# Substitutions in a nanobody designed against a DUF1330 domain-containing protein

Target, the DUF1330 domain-containing protein from Rhizorhabdus argentea: MSIYVVSVLDKQDPETYMEYSRRARLPLAEVGGEIVVSSDAPVFLEGGEEANRLVILRFNDEEAFDRWWNSETYQNAIPFRHRSAKTFFVAKVPGFEG

Starting nanobody, numbered sequentially along the chain: QVQLVESGGGLAKPGGSLRLSCVATGTILRILYMGWYRQAPGKDRELVAEINDGGNTFYADSVKGRFTISRDDAKNAVYLQMSDLKSEDTAVYYCNIFARVRRPRSSRFAEYWGQGTRVTVSS

Predicted structure:
């Protein structure tokens, strides 16, 4: 069962946020994670008016998500996101089975 | 398959300028990040500059104000304009992209590297 991660953020310090992204993309690739959406200009049809970034990731299964989320590299990247952006949420969502 | 071809390296005098170019070829669907790394003799490879698909840039402290990174998505190209060159800038410069390419079974983002172009700054 695929796992999706949806992140909605207000990016406040773009340079520091790039450090987060740089640190985060390698462990994502290592587990076979896919970037489905990466947008600095989402249009919120309802709610979300203070946010300026939306990311959707896909993992093949919960084990791949767990390896990514719990990796030392990703965990060490999180403080860069926290310093550079207001995180409205990071949500883990199961996908449909085909 | 993806191939990155760097050009524009060479010999420069201190205070001079060079413009590095890197063109990515292949069945590229999207490039999120493009960048330049360098490796001087006896040293580790280090990030010089990076640009994302929204135009945000990062520069190493040692090159801020002297180097400018830019990208041309129509050509799948990234450039490094190097000005006020110093002997410390002598290195092999490597192009790097984080991109999704079309493949028969799966298309995922991955890192791709060029072969490098040599820059030598000496009097």

All structures and statements about binding here rest on computation, not on experimental measurement.

## 1. F109V

In the starting nanobody, F109 of CDR3 lay against I35 on a target strand. Its replacement with valine was predicted to diminish binding greatly. The variant could not be placed reliably on the target, possibly because the short, branched valine could not cover the hydrophobic surface reached by the ring. The parent sequence was kept.

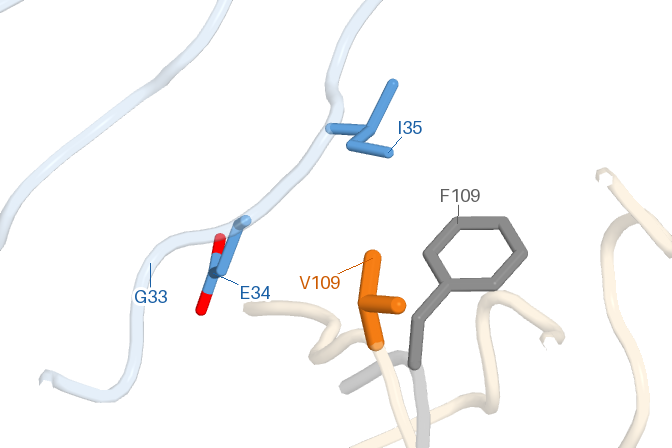
F109V near target G33, E34 and I35, with the old side chain in gray, the new one in orange and target residues in blue. Here and below, any dashes link polar atoms that lie close in one sampled model; the discussion ignores those that don't recur across predictions.

## 2. R108V

R108, also in CDR3, rested on target G32 and hydrogen-bonded to its backbone. Valine here was predicted to be harmless, though no improvement, and was not adopted. V108 had no lasting contact, but binder F98, F109 and E111 gained contacts with target A29, E34 and L26, respectively. The arginine's hydrogen bond therefore appeared dispensable, or was offset by these gains.

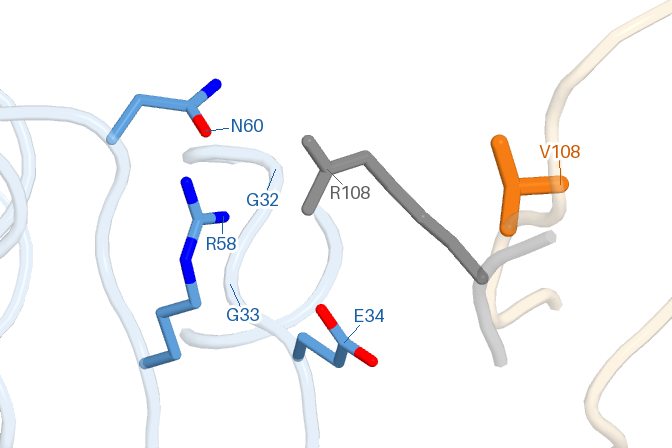
R108V with target G32, G33, E34, R58 and N60.

## 3. F98R/R100N/S107L

Of these CDR3 residues, F98 packed against target R25 and I35, while R100 and S107 only grazed target E34. The triple variant was inferior by the score and was discarded. It docked differently, with R98 hydrogen-bonded to target Q75 and lying against Q75 and I78, L107 against target W69, and N100 making no consistent contact. An arginine facing target R25 might have disfavored the original pose, but the three effects could not be separated.

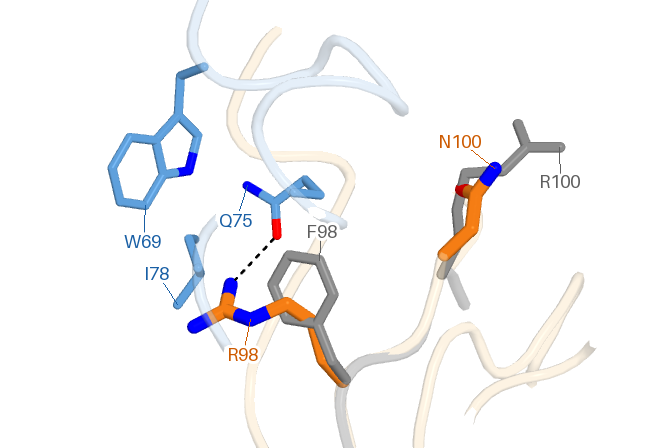
F98R and R100N with target W69, Q75 and I78, the old binder superimposed on the new pose.

## 4. Y33D

Y33 in CDR1 hydrogen-bonded to target S21 and leaned on R25, both helical residues. Aspartate was predicted to boost binding, and this variant became the parent sequence. D33 formed a salt bridge with R25, and binder E50 gained packing against target R22. A negative charge beside this arginine-rich helix was apparently worth more than the tyrosine's ring and hydrogen bond.

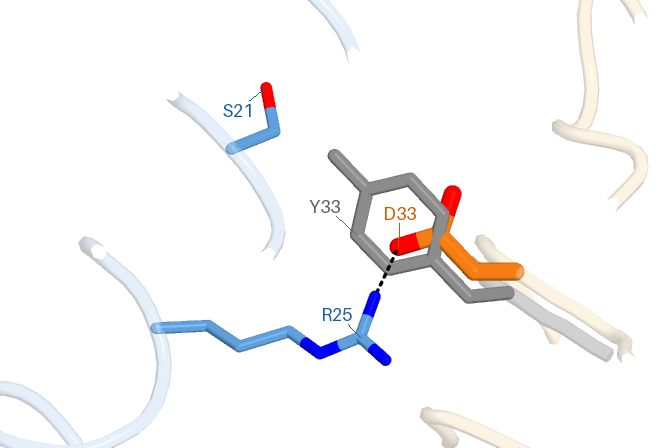
Y33D with target S21 and R25.

## 5. T57M/F98E/R100F

T57 in CDR2 brushed target E15 and M18. In CDR3, F98 lay against target R25 and I35, and R100 had no stable partner. Together the substitutions were predicted to be very harmful, and none was retained. No reliable pose emerged. Loss of the F98 ring was a plausible cause, despite the prospect of pairing glutamate with R25, although the other substitutions could also have contributed.

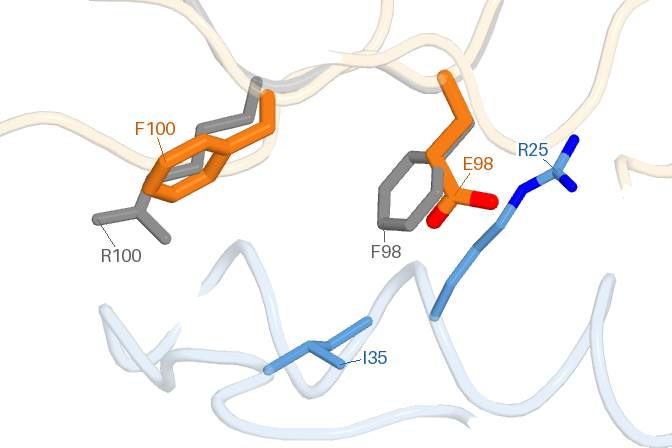
F98E and R100F with target R25 and I35, the variant superimposed on the earlier design's pose.

## 6. F109W

Binder F109, still resting on target I35, was exchanged for tryptophan. The variant was superior by the score and replaced the parent sequence. W109 packed against both E34 and I35 and hydrogen-bonded to the I35 backbone. Binder F98 gained contact with target A29, whereas the packing of binder R108 on G32 and a salt bridge from binder E111 to R25 were lost. The indole probably suited this strand because it offered both a broad surface and an NH donor, neither of which valine could supply.

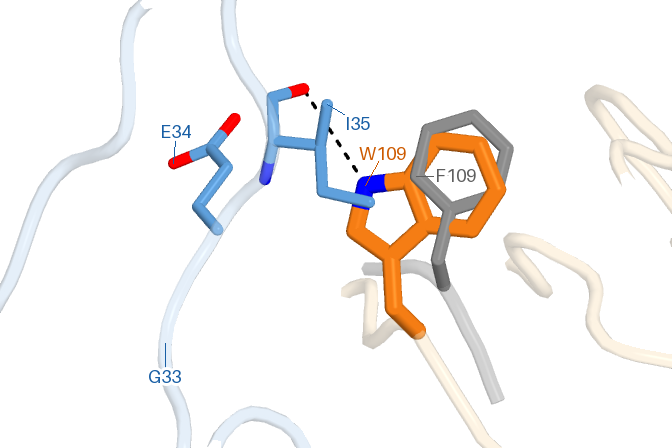
F109W with target G33, E34 and I35.

## 7. L32E

L32 in CDR1 now made only marginal contact with target I35. Glutamate in its place was predicted to diminish binding and was not carried forward. E32 merely skimmed target I35 and S38, although binder E111 regained its salt bridge with R25. The contacts did not clearly explain the decline; an unpaired charge near hydrophobic I35 may have been costly.

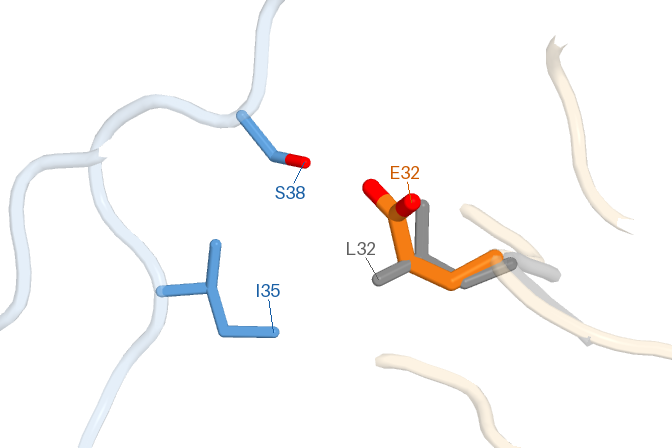
L32E with target I35 and S38.

## 8. F98Q

Binder F98 lay against R25 and A29 of the target helix. With glutamine there, the variant was far inferior by the score, so the parent sequence stood. No dependable pose was obtained. This single substitution showed that the position mattered on its own, presumably because a flexible amide could not reproduce the packing of a flat ring against the arginine and alanine.

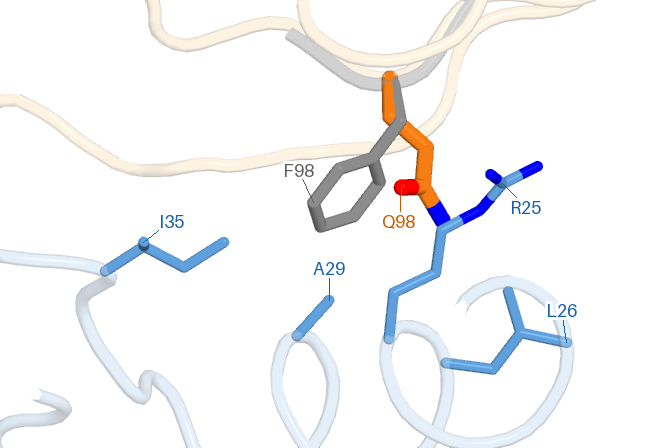
F98Q with target R25, L26, A29 and I35, the variant overlaid on the earlier design's pose.

## 9. E50P/F58Y/N96G

In CDR2, E50 packed against target M18 and R22 and formed salt bridges with R22 and R25, while F58 covered target E15 and M18. N96 in CDR3 lightly touched R25. The combination was predicted to diminish binding sharply and was dropped.

P50 kept only the M18 contact, G96 had no steady partner, and binder D33 lost its packing on R25. Y58 preserved the ring's contacts and added a hydrogen bond to target E19, while binder L32 and N52 gained packing on R25 and M18, respectively. The lost salt bridges probably outweighed these gains, though proline and glycine might also have disturbed the binder's backbone.

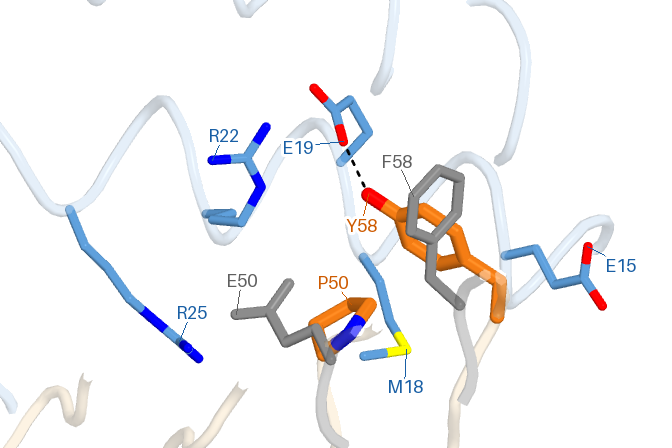
F58Y and E50P with target E15, M18, E19, R22 and R25.

## 10. G54S

G54 in CDR2 had no persistent contact with the target. Serine was predicted to be helpful and was incorporated into the parent sequence. S54 rested against D40, in a target loop, and hydrogen-bonded to it. A small hydroxyl group seemed well suited to engaging this acidic residue without crowding the existing interface.

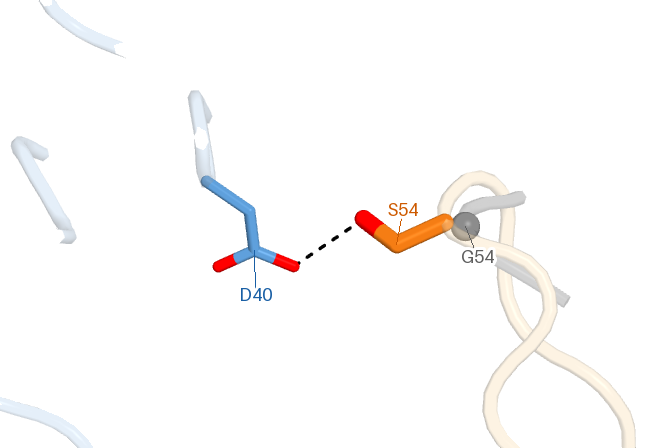
G54S with target D40.

## 11. F98M

Methionine was substituted for binder F98, which still contacted target R25 and A29. The prediction was of a large loss of binding, and phenylalanine was retained. The complex had no trustworthy pose. Since methionine is also hydrophobic and of comparable size, the site appeared to need the rigid, flat shape of an aromatic ring.

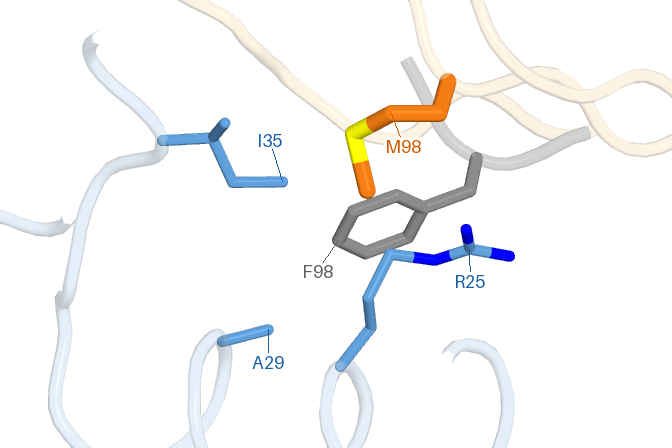
F98M with target R25, A29 and I35.

## 12. E50I

This substitution changed only binder E50, which packed on target M18 and R22 and paired with both R22 and R25. By the score, the isoleucine variant was much inferior, and it was set aside. I50 contacted M18 alone. Binder L47, in the framework, also lost its contact with R22, and binder F98 lost that with A29. As with proline, hydrophobic contact with M18 seemed a poor exchange for a carboxylate serving two arginines.

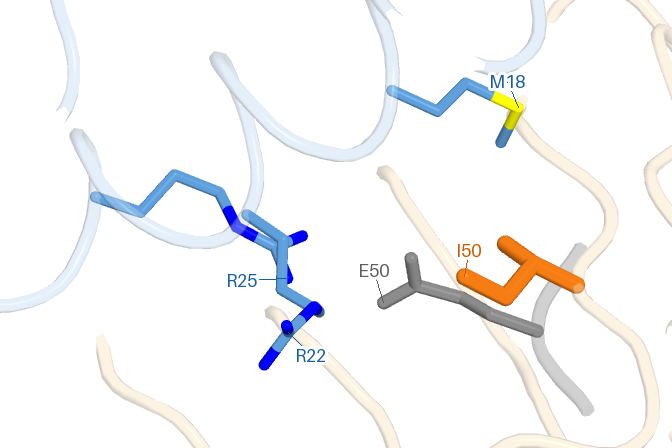
E50I with target M18, R22 and R25.

## 13. Y59F

Y59 in CDR2 was only just in contact with target E15. Removing its hydroxyl was predicted to leave binding essentially unchanged, and the parent sequence was kept. F59 touched E15 just as lightly, suggesting that the hydroxyl contributed little at this peripheral position.

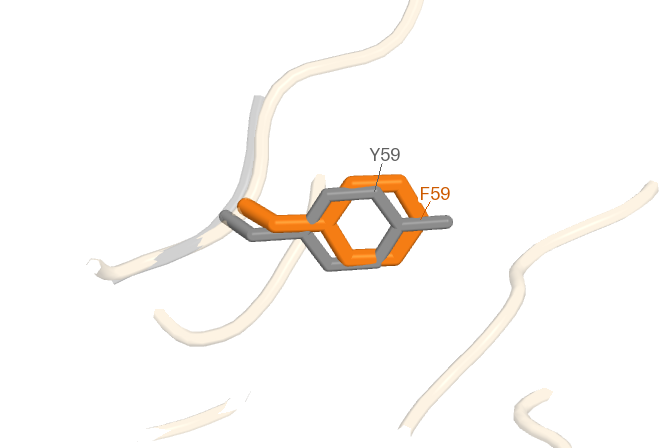
Y59F, with no target residue close enough to be drawn.

## 14. D33E/N56D/S106G

D33 in CDR1 packed against and formed a salt bridge with target R25, N56 in CDR2 hydrogen-bonded to target K11, and S106 in CDR3 had no regular contact. Jointly, the substitutions were predicted to boost binding, and all three entered the parent sequence.

E33 maintained both interactions with R25, and G106 still had no steady partner. D56 formed a salt bridge with K11 and packed on target P14, although it also sat near the like charge of target D40. The new ion pair was a plausible source of the gain, but no substitution was tested alone.

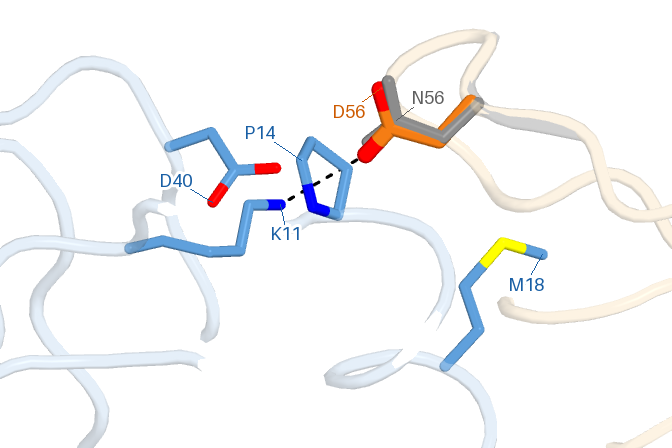
N56D with target K11, P14, M18 and D40.

## 15. F98S

The ring of binder F98, lying on target R25 and A29, was replaced by serine. This was predicted to be severely harmful and was not adopted. The variant lacked a credible pose, probably because so small a side chain left the helix surface uncovered.

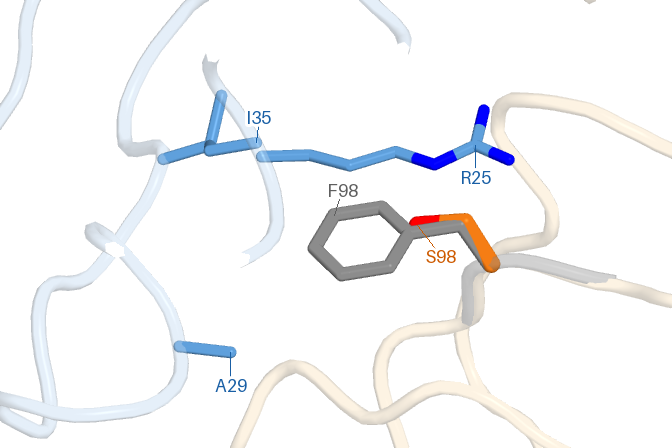
F98S with target R25, A29 and I35, the variant placed on the earlier design's pose.

## 16. E33I/I51V/W109L

Binder E33 packed on target R25 and paired with its charge, I51 in CDR2 grazed target M18, and W109 covered target E34 and I35. The variant proved far inferior by the score, leaving the parent sequence in place.

I33 kept the packing but not the salt bridge, V51 still grazed M18, and L109 contacted target L28 and I35 but no longer E34. Binder E111 also lost its salt bridge with R25, and binder E50 and D56 lost packing on R22 and P14, respectively. Removal of the charge at 33 and the ring at 109 may both have mattered, in unknown proportions.

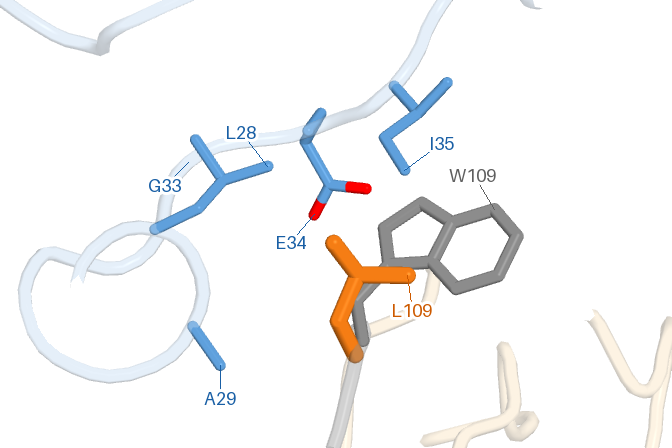
W109L with target L28, A29, G33, E34 and I35.

## 17. E50Y

Tyrosine replaced binder E50, the residue that lay against target M18 and R22 and bridged R22 and R25. Predicted binding was greatly diminished, and glutamate was kept. No pose could be assigned with confidence. Like proline and isoleucine, tyrosine lacked the charge to pair with the arginines, and its bulk may have added crowding.

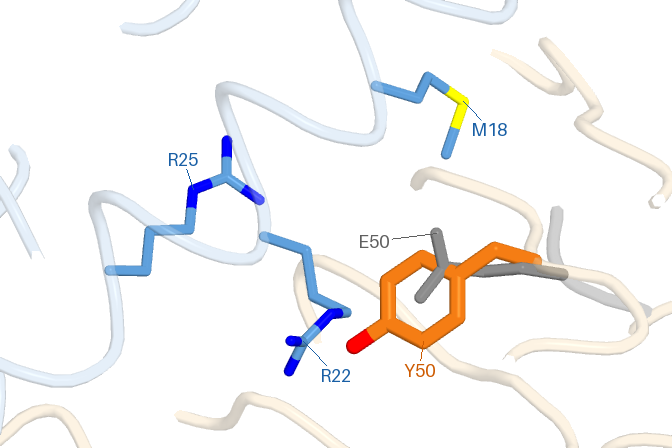
E50Y with target M18, R22 and R25.

## 18. F98Y

A hydroxyl was added to binder F98, whose ring contacted target R25 and A29. The substitution was predicted to be harmful, though less so than glutamine, methionine or serine, and was not retained. Y98 still packed on R25 but contacted target I35 instead of A29. The ring apparently preserved the pose, while the hydroxyl may have fitted poorly among the nonpolar side chains nearby.

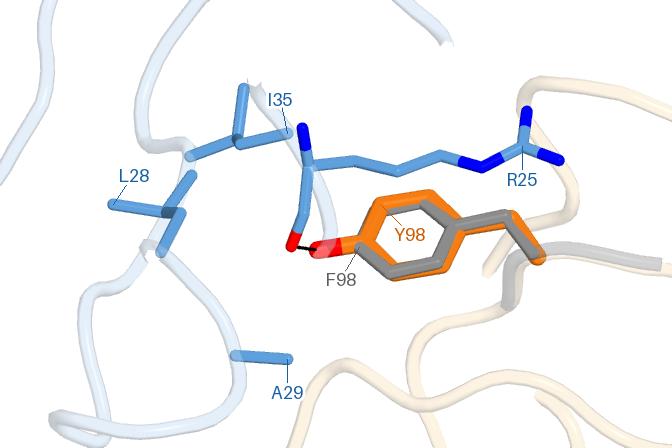
F98Y with target R25, L28, A29 and I35.

## Final design and what the target favored

The best design was variant 14, which differed from the start by Y33E/G54S/N56D/S106G/F109W. It was far superior to the starting nanobody by the score, and its interface was predicted with confidence.

Final nanobody: QVQLVESGGGLAKPGGSLRLSCVATGTILRILEMGWYRQAPGKDRELVAEINDSGDTFYADSVKGRFTISRDDAKNAVYLQMSDLKSEDTAVYYCNIFARVRRPRGSRWAEYWGQGTRVTVSS

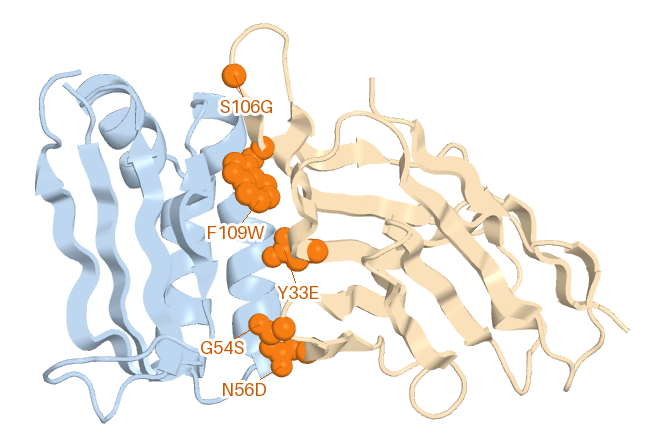
The whole final complex, with the target in pale blue, the binder in pale orange and the side chains that differ from the start as orange spheres.

The predictions favored a binder that met the target's helical arginines with acidic side chains. Binder E50 paired with R22 and R25, and an acid at binder position 33 paired with R25, which also received a salt bridge from binder E111 and a hydrogen bond from binder N96. Two aromatic residues in CDR3 supplied key packing: phenylalanine at 98, against target R25 and A29, and tryptophan at 109, against target E34 and I35.

Around this core, the predictions favored serine at binder position 54, hydrogen-bonded to target D40, and, less certainly, aspartate at 56, paired with target K11. Binder F58 lay on target E15 and M18, while framework L47 and K64 engaged target R22 and E15, respectively, but none of these three was varied alone. Binder positions 59 and 108 tolerated the substitutions tried.

The predictions argued against removing the charge at binder position 50, replacing F98 even with methionine or tyrosine, and using a smaller aliphatic residue at 109. Negative charge appeared useful only where a basic partner was within reach, and was disfavored at binder position 32, beside target I35.